# Reading an Interface Through Substitutions: A Minibinder Against a DUF5680 Domain

A lysine on an exposed strand gives this site its character: its long, positively charged side chain meets several binder residues at once. The target is a DUF5680 domain-containing protein from unclassified Bifidobacterium, and the binder is an 84-residue minibinder. Both the structures and the binding outcomes are computed by models, not measured.

Target sequence: MISTSLSSFLVSAKAATYAAEKPVTFEPAFPGSHEFRFAKDNLHYRDIYYGSLHFAGQEIVEDESRAMWSMVYSGGILSNSTNPDNKNRDGNATEIYRFLKLALRKVSSDAPYRGPASFEAGEYRYTNRYIGDISDFSGEETIYAGSLPVYHLHYSGGSLQ

Starting binder sequence: MDLFEMTLKAVDKLGEEGEKVKEKIKEYNIKKIESVNERELPSGKIRVYFAGKKDNGSPTNVIVELEKESFEKLKELLEEYKNQ

Computed backbone of the complex, before any changes:
Amino acid sequence: MISTSLSSFLVSAKAATYAAEKPVTFEPAFPGSHEFRFAKDNLHYRDIYYGSLHFAGQEIVEDESRAMWSMVYSGGILSNSTNPDNKNRDGNATEIYRFLKLALRKVSSDAPYRGPASFEAGEYRYTNRYIGDISDFSGEETIYAGSLPVYHLHYSGGSLQ
Amino acid sequence: MDLFEMTLKAVDKLGEEGEKVKEKIKEYNIKKIESVNERELPSGKIRVYFAGKKDNGSPTNVIVELEKESFEKLKELLEEYKNQ
């Protein structure tokens, strides 16, 4: 039951890493990047990305030492006005990413890529749509403040051969 | 004896390196250990991953870098305790 074991592993890995309130951090292997790691049983997970307001990266799962699954992603805070205040932009980003963590904690083994189909808290609404399955998928997630999209991310991935 | 108890017993035999593991277990509030994994680093040290859960059932990893000799002793002790 490799896909079932992989799905459960991914939920645990994400809960322990970027969705965690206090994730374990590492000195990154690549200068300028950010890195999370997690391992359980024979599987190893790493998530390596660059950027902050807009970011891009990849997740890799290895079975023993063989890479067997990956997801790549790119996205971040949207420029949603012609003249945004830089101070307010940084404060808004922190709030949006805090909300994103709450949404991502709702990940389930049925779709262990990002968050649930929808999630709301306060003024924010998270949506996530995808096609395919754990072996070959693509999707996107968006956060709205009211009716205004403020964050968007694309992702895709699947089994490695 | 479960893997958490075996791990605590084993790290008590590792001196200062074992104290590093115990400190991390306390820091991350781990109450259950489900597996122990490792990777050898270019330096020759071993990065050890203790996969477990907090009080509330949340998944977590405690990650510690040990001298190779300390890890080998840890592995030996865990196998010994597993067979008791």

The lysine is target Lys40. Beside it on the same strand lie Arg37, Phe38 and Ala39. Lys22 adds more positive charge, Glu62 and Glu64 supply negative charge, and Val24 and Phe26 form a greasy patch. The starting binder covers this surface with one helix and three strands. Each mutant below is compared with the current lead, which at first is the starting design.

## R39Y

Annotation for R39Y: predicted to be strongly affinity-reducing. Binder Arg39, on strand 1, packs against target His44, forms a salt bridge with Glu62 and hydrogen-bonds to the backbone of Glu64. With Tyr39 the model finds no interface it trusts, so there are no new contacts to compare. A likely reason is charge: tyrosine is neutral and cannot replace the salt bridge to Glu62. The lead stays as it is.

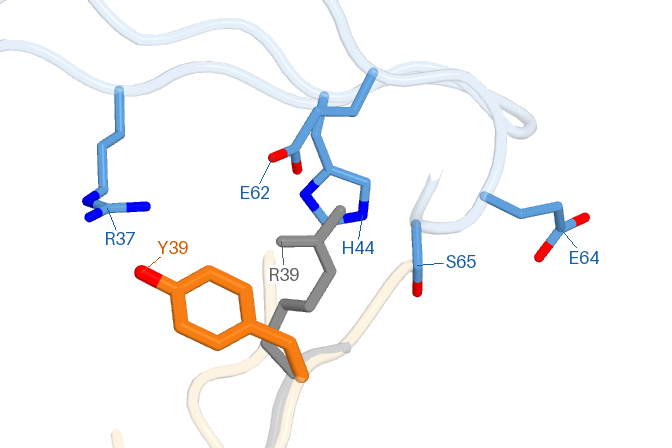
R39Y laid onto the earlier design's pose, with target Arg37, His44, Glu62, Glu64 and Ser65; old side chain gray, new one orange, target residues blue. The close-ups each come from a single predicted structure, whose polar contacts are dashed; only those that persist from model to model count as bonds in the text.

## N61M

The predicted effect of N61M on binding is severely detrimental. Binder Asn61, on strand 3, rests against target Phe38 and hydrogen-bonds to the backbone of Ala39. The Met61 mutant yields no reliable predicted interface. Methionine can offer greasy contact to Phe38, but it lacks the amide group of asparagine, and that loss of polarity probably matters here. Asn61 is retained.

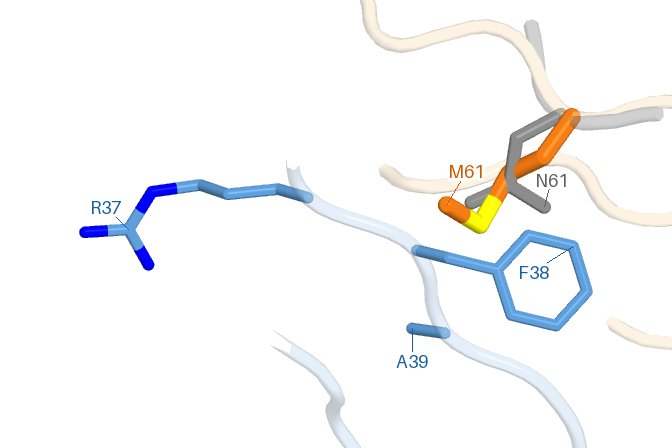
N61M laid onto the earlier design's pose, with target Arg37, Phe38 and Ala39.

## E34I

Shown here is this binder carrying E34I, which is predicted to underperform the current lead by a wide margin. Binder Glu34, on strand 1, packs along target Lys40 and forms a salt bridge with it. With Ile34, the predicted complex is too uncertain to read contacts from. Isoleucine has no charge to pair with the lysine, which plausibly accounts for the drop. The substitution is dropped.

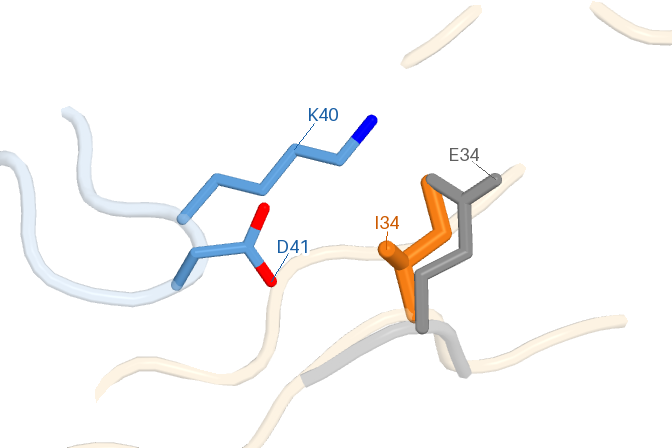
E34I laid onto the earlier design's pose, with target Lys40 and Asp41.

## E34F

Annotation for E34F: predicted to be strongly affinity-reducing. The same binder position now receives an aromatic ring in place of the glutamate that pairs with target Lys40. Again the model cannot place the mutant with confidence. Phenylalanine is larger than isoleucine but equally uncharged, so the two results together suggest that negative charge, more than greasy bulk, is what suits this spot. Glu34 remains in the lead.

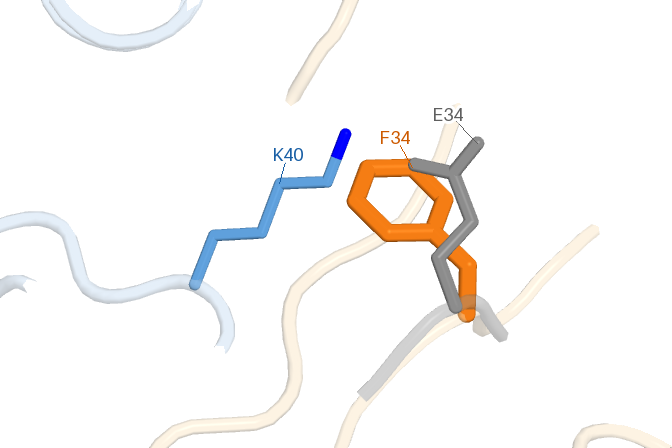
E34F, with target Lys40.

## E38D

The effect of E38D on binding is predicted to be neutral. Binder Glu38, on strand 1, sits at the margin of the interface and makes only slight contact with target His44. Asp38 does the same. Aspartate keeps the negative charge on a shorter side chain, so a small effect is unsurprising. With no gain to bank, the lead keeps Glu38.

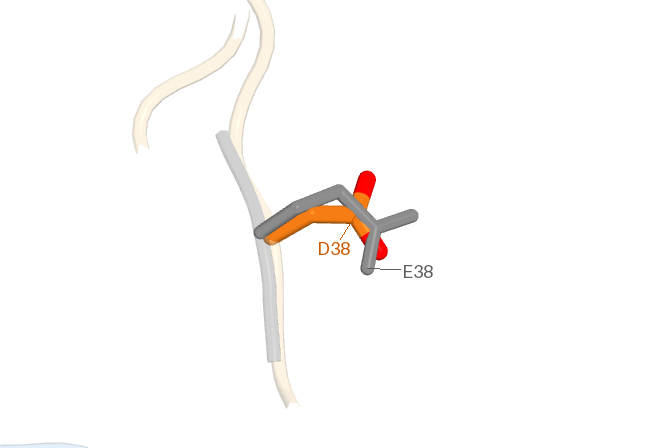
E38D, where no target residue is close enough to be drawn.

## Y28T

Shown here is this binder carrying Y28T, which is predicted to match the current lead. Binder Tyr28, on helix 2, packs against target Val24. Thr28 is much smaller and holds no steady contact with the target, while binder Lys53 now comes near Lys40, a pairing of like charges. Since losing the aromatic contact costs little in the prediction, Tyr28 appears to contribute modestly. It stays in the lead nonetheless.

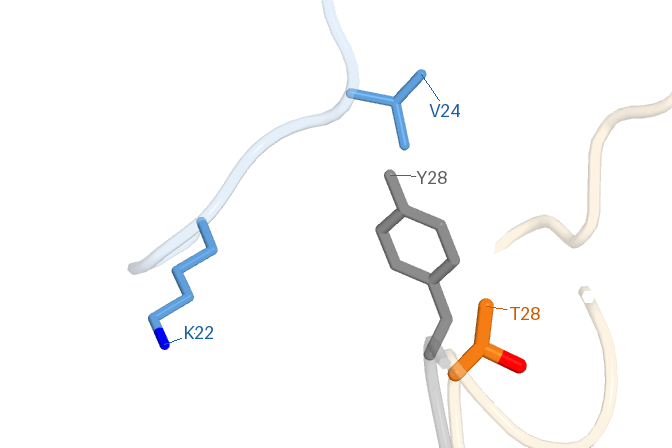
Y28T, with target Lys22 and Val24.

## N61Q

Annotation for N61Q: predicted to be strongly affinity-enhancing. Glutamine keeps the amide of asparagine on a side chain one carbon longer. Gln61 still packs on target Phe38, adds Ala16, and hydrogen-bonds to the backbone of Arg37 instead of Ala39.

Neighboring contacts shift too. Binder Ser35 now packs on Lys40, Ala51 on Phe38, and Arg39 hydrogen-bonds to His44 while giving up its bond to the backbone of Glu64. The extra length, with polarity preserved, is the probable source of the gain. This mutant becomes the current lead, so Gln61 is carried forward.

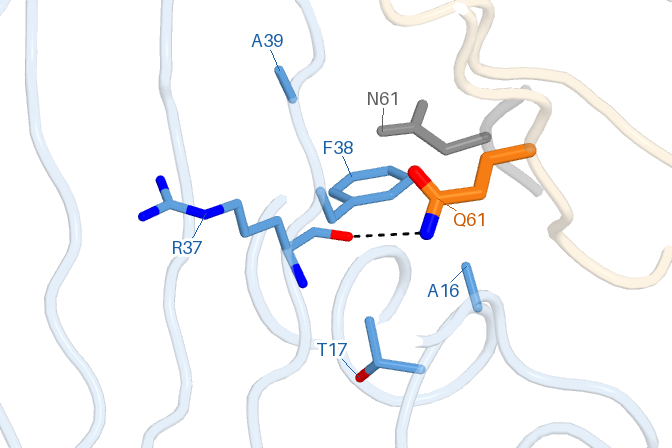
N61Q, with target Ala16, Thr17, Arg37, Phe38 and Ala39.

## R47W

The predicted effect of R47W on binding is severely detrimental. Binder Arg47, on strand 2, packs on target Phe26 but also lies close to Arg37, whose charge is the same. Trp47 would remove that repulsion and offer a large aromatic surface, yet no dependable interface is predicted. The listed contacts alone do not explain this; the bulk of tryptophan may be poorly accommodated. The lead keeps Arg47.

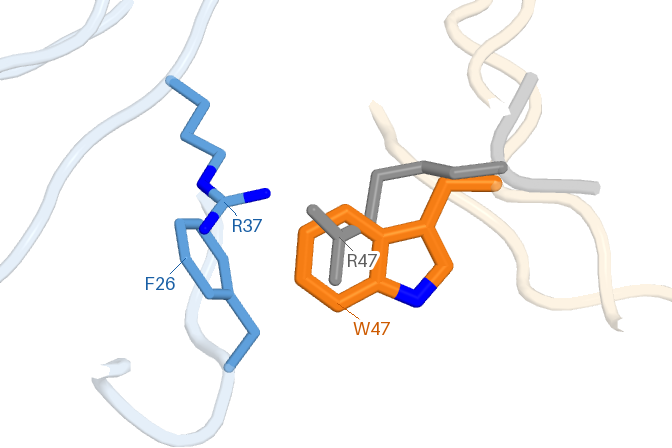
R47W, with target Phe26 and Arg37.

## E27S

Shown here is this binder carrying E27S, which is predicted to underperform the current lead. In that lead, binder Glu27, on helix 2, packs on target Lys22 and forms a salt bridge with it. Ser27 is short and uncharged, and scarcely reaches the lysine. Binder Arg39 also loses its hydrogen bond to His44. The missing charge pair is the simplest explanation. Glu27 stays.

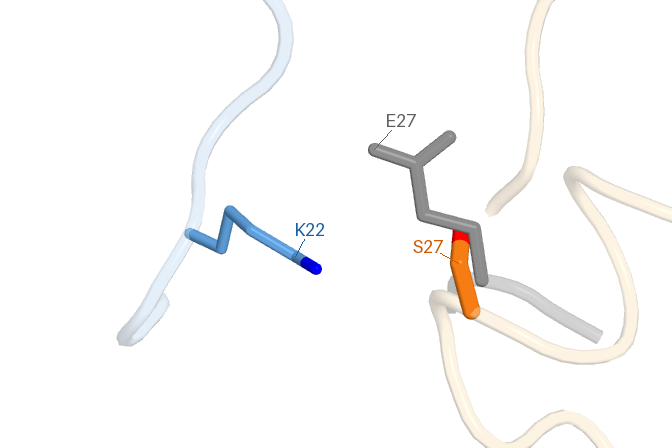
E27S, with target Lys22.

## R39F

Annotation for R39F: predicted to be strongly affinity-reducing. In the current lead, binder Arg39 packs on and hydrogen-bonds to target His44 and forms a salt bridge with Glu62, despite lying near the like-charged Arg37. Phe39 keeps only a slight touch on His44. As with tyrosine at this position, an aromatic ring brings no positive charge to answer Glu62, which probably underlies the loss. Arg39 is kept.

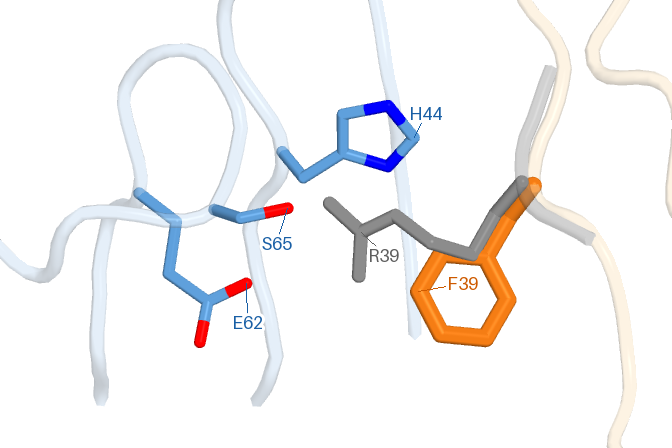
R39F, with target His44, Glu62 and Ser65.

## P59F

The predicted effect of P59F on binding is severely detrimental. Binder Pro59, on strand 3, packs on target Ser12 and Ala15. Phe59 holds both and adds Ala16 and Phe38, so locally the contact grows. Elsewhere, binder Lys54 gains a salt bridge with target Glu21, but Glu27 no longer packs on Lys22, and Glu34 loses both its packing and its salt bridge with Lys40. The larger ring may be gaining its contacts at the expense of these charged ones. Pro59 remains.

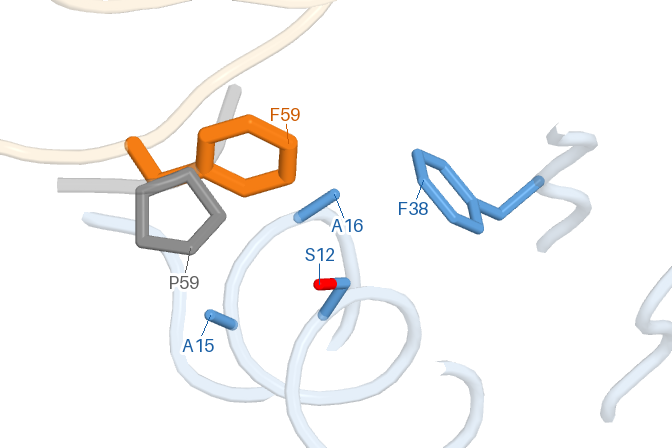
P59F, with target Ser12, Ala15, Ala16 and Phe38.

## E38V

Shown here is this binder carrying E38V, which is predicted to fall far behind the current lead. Val38 grazes target His44 just as Glu38 does, so the contacts do not explain the result. One tentative clue is charge: aspartate, which keeps it, is tolerated here in the earlier background, whereas valine removes it. Glu38 is retained.

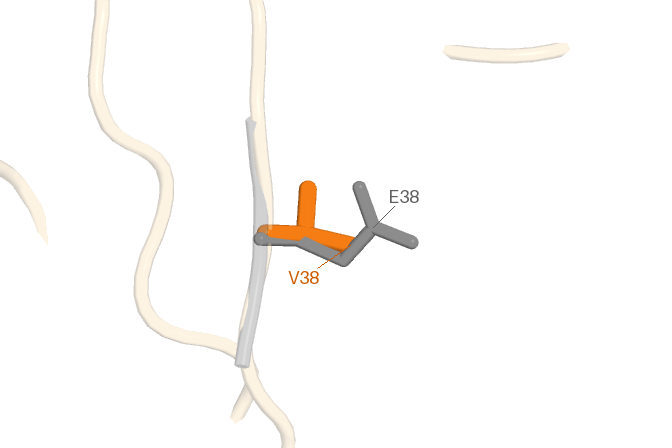
E38V, where no target residue is close enough to be drawn.

## I63F

Annotation for I63F: predicted to be strongly affinity-reducing. Binder Ile63, on strand 3, packs on target Val24 and Phe26, a greasy side chain on a greasy patch. Phe63 is greasy as well, but the model offers no trustworthy interface for it. Because both residues are nonpolar, size is the likelier problem than polarity. The lead keeps Ile63.

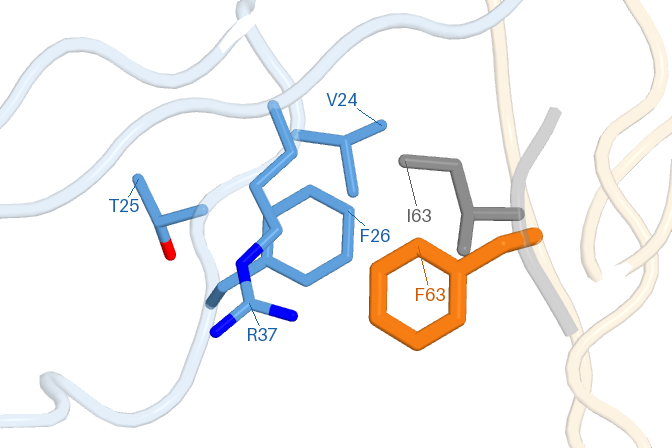
I63F, with target Val24, Thr25, Phe26 and Arg37.

## N37S

The effect of N37S on binding is predicted to be favorable. Binder Asn37, on strand 1, packs on target Ala39 and Lys40 and hydrogen-bonds to Asn42 and to the backbone of Asp41. Ser37 keeps only the bond to the Asp41 backbone, while binder Arg39 regains its hydrogen bond to the backbone of Glu64.

Fewer local contacts accompany a better prediction, so counting them would mislead; the recovered Arg39 bond may be part of the reason. The mutant becomes the current lead, now carrying Ser37 and Gln61.

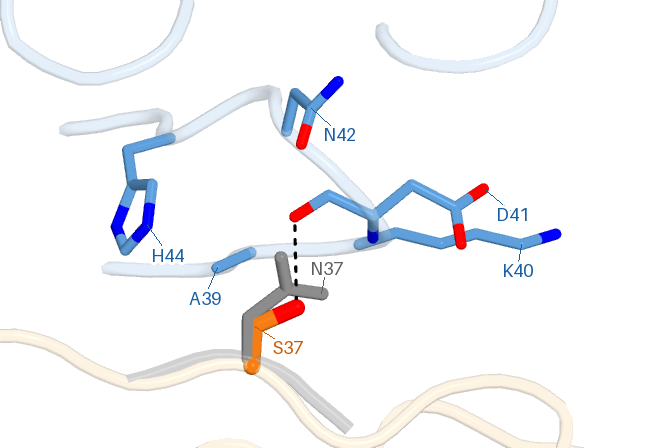
N37S, with target Ala39, Lys40, Asp41, Asn42 and His44.

## P59Y

Shown here is this binder carrying P59Y, which is predicted to underperform the current lead. Tyr59 still packs on target Ser12, gives up Ala15, and gains Phe38 and Lys40, including a hydrogen bond to Lys40. Binder Ser37 also picks up packing on Ala39. These gains do not explain the poorer outcome. As with phenylalanine, a bulky aromatic ring seems less suitable here than compact proline. Pro59 stays.

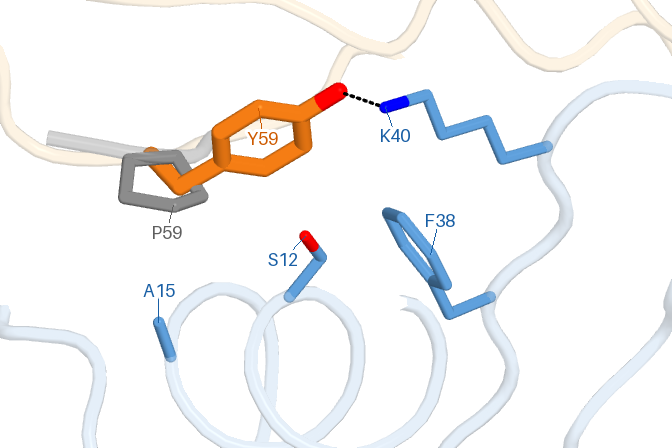
P59Y, with target Ser12, Ala15, Phe38 and Lys40.

## The Final Design

The best design overall is N37S/N61Q, predicted to bind far better than the starting binder, with a confident modelled interface.

Final binder sequence: MDLFEMTLKAVDKLGEEGEKVKEKIKEYNIKKIESVSERELPSGKIRVYFAGKKDNGSPTQVIVELEKESFEKLKELLEEYKNQ

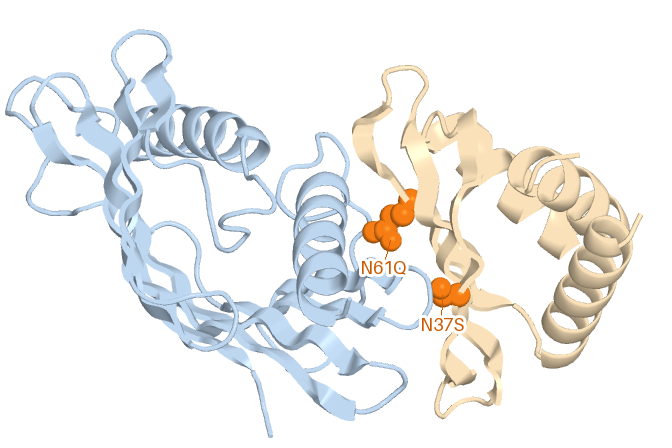
The whole final complex, with the target pale blue, the binder pale orange, and the side chains that differ from the start as orange spheres.

## What This Target Wants From a Binder

The predictions favor charge matching at the edges of the site. Position 34 calls for a negative side chain facing target Lys40, and position 27 for one facing Lys22. Position 39 calls for arginine, which pairs with Glu62; neither aromatic replacement serves.

Along the exposed strand, position 61 favors a polar amide with the reach of glutamine, and position 37 favors a small polar serine. Against Val24 and Phe26, isoleucine at 63 is preferred to phenylalanine, and arginine at 47 to tryptophan. Compact proline at 59 is favored over either aromatic ring tried.

Position 28 tolerates change, and position 38 accepts either acid but not valine, for reasons the contacts leave open. The main things to avoid are uncharged residues where a salt bridge exists and large aromatic rings added simply to gain contact.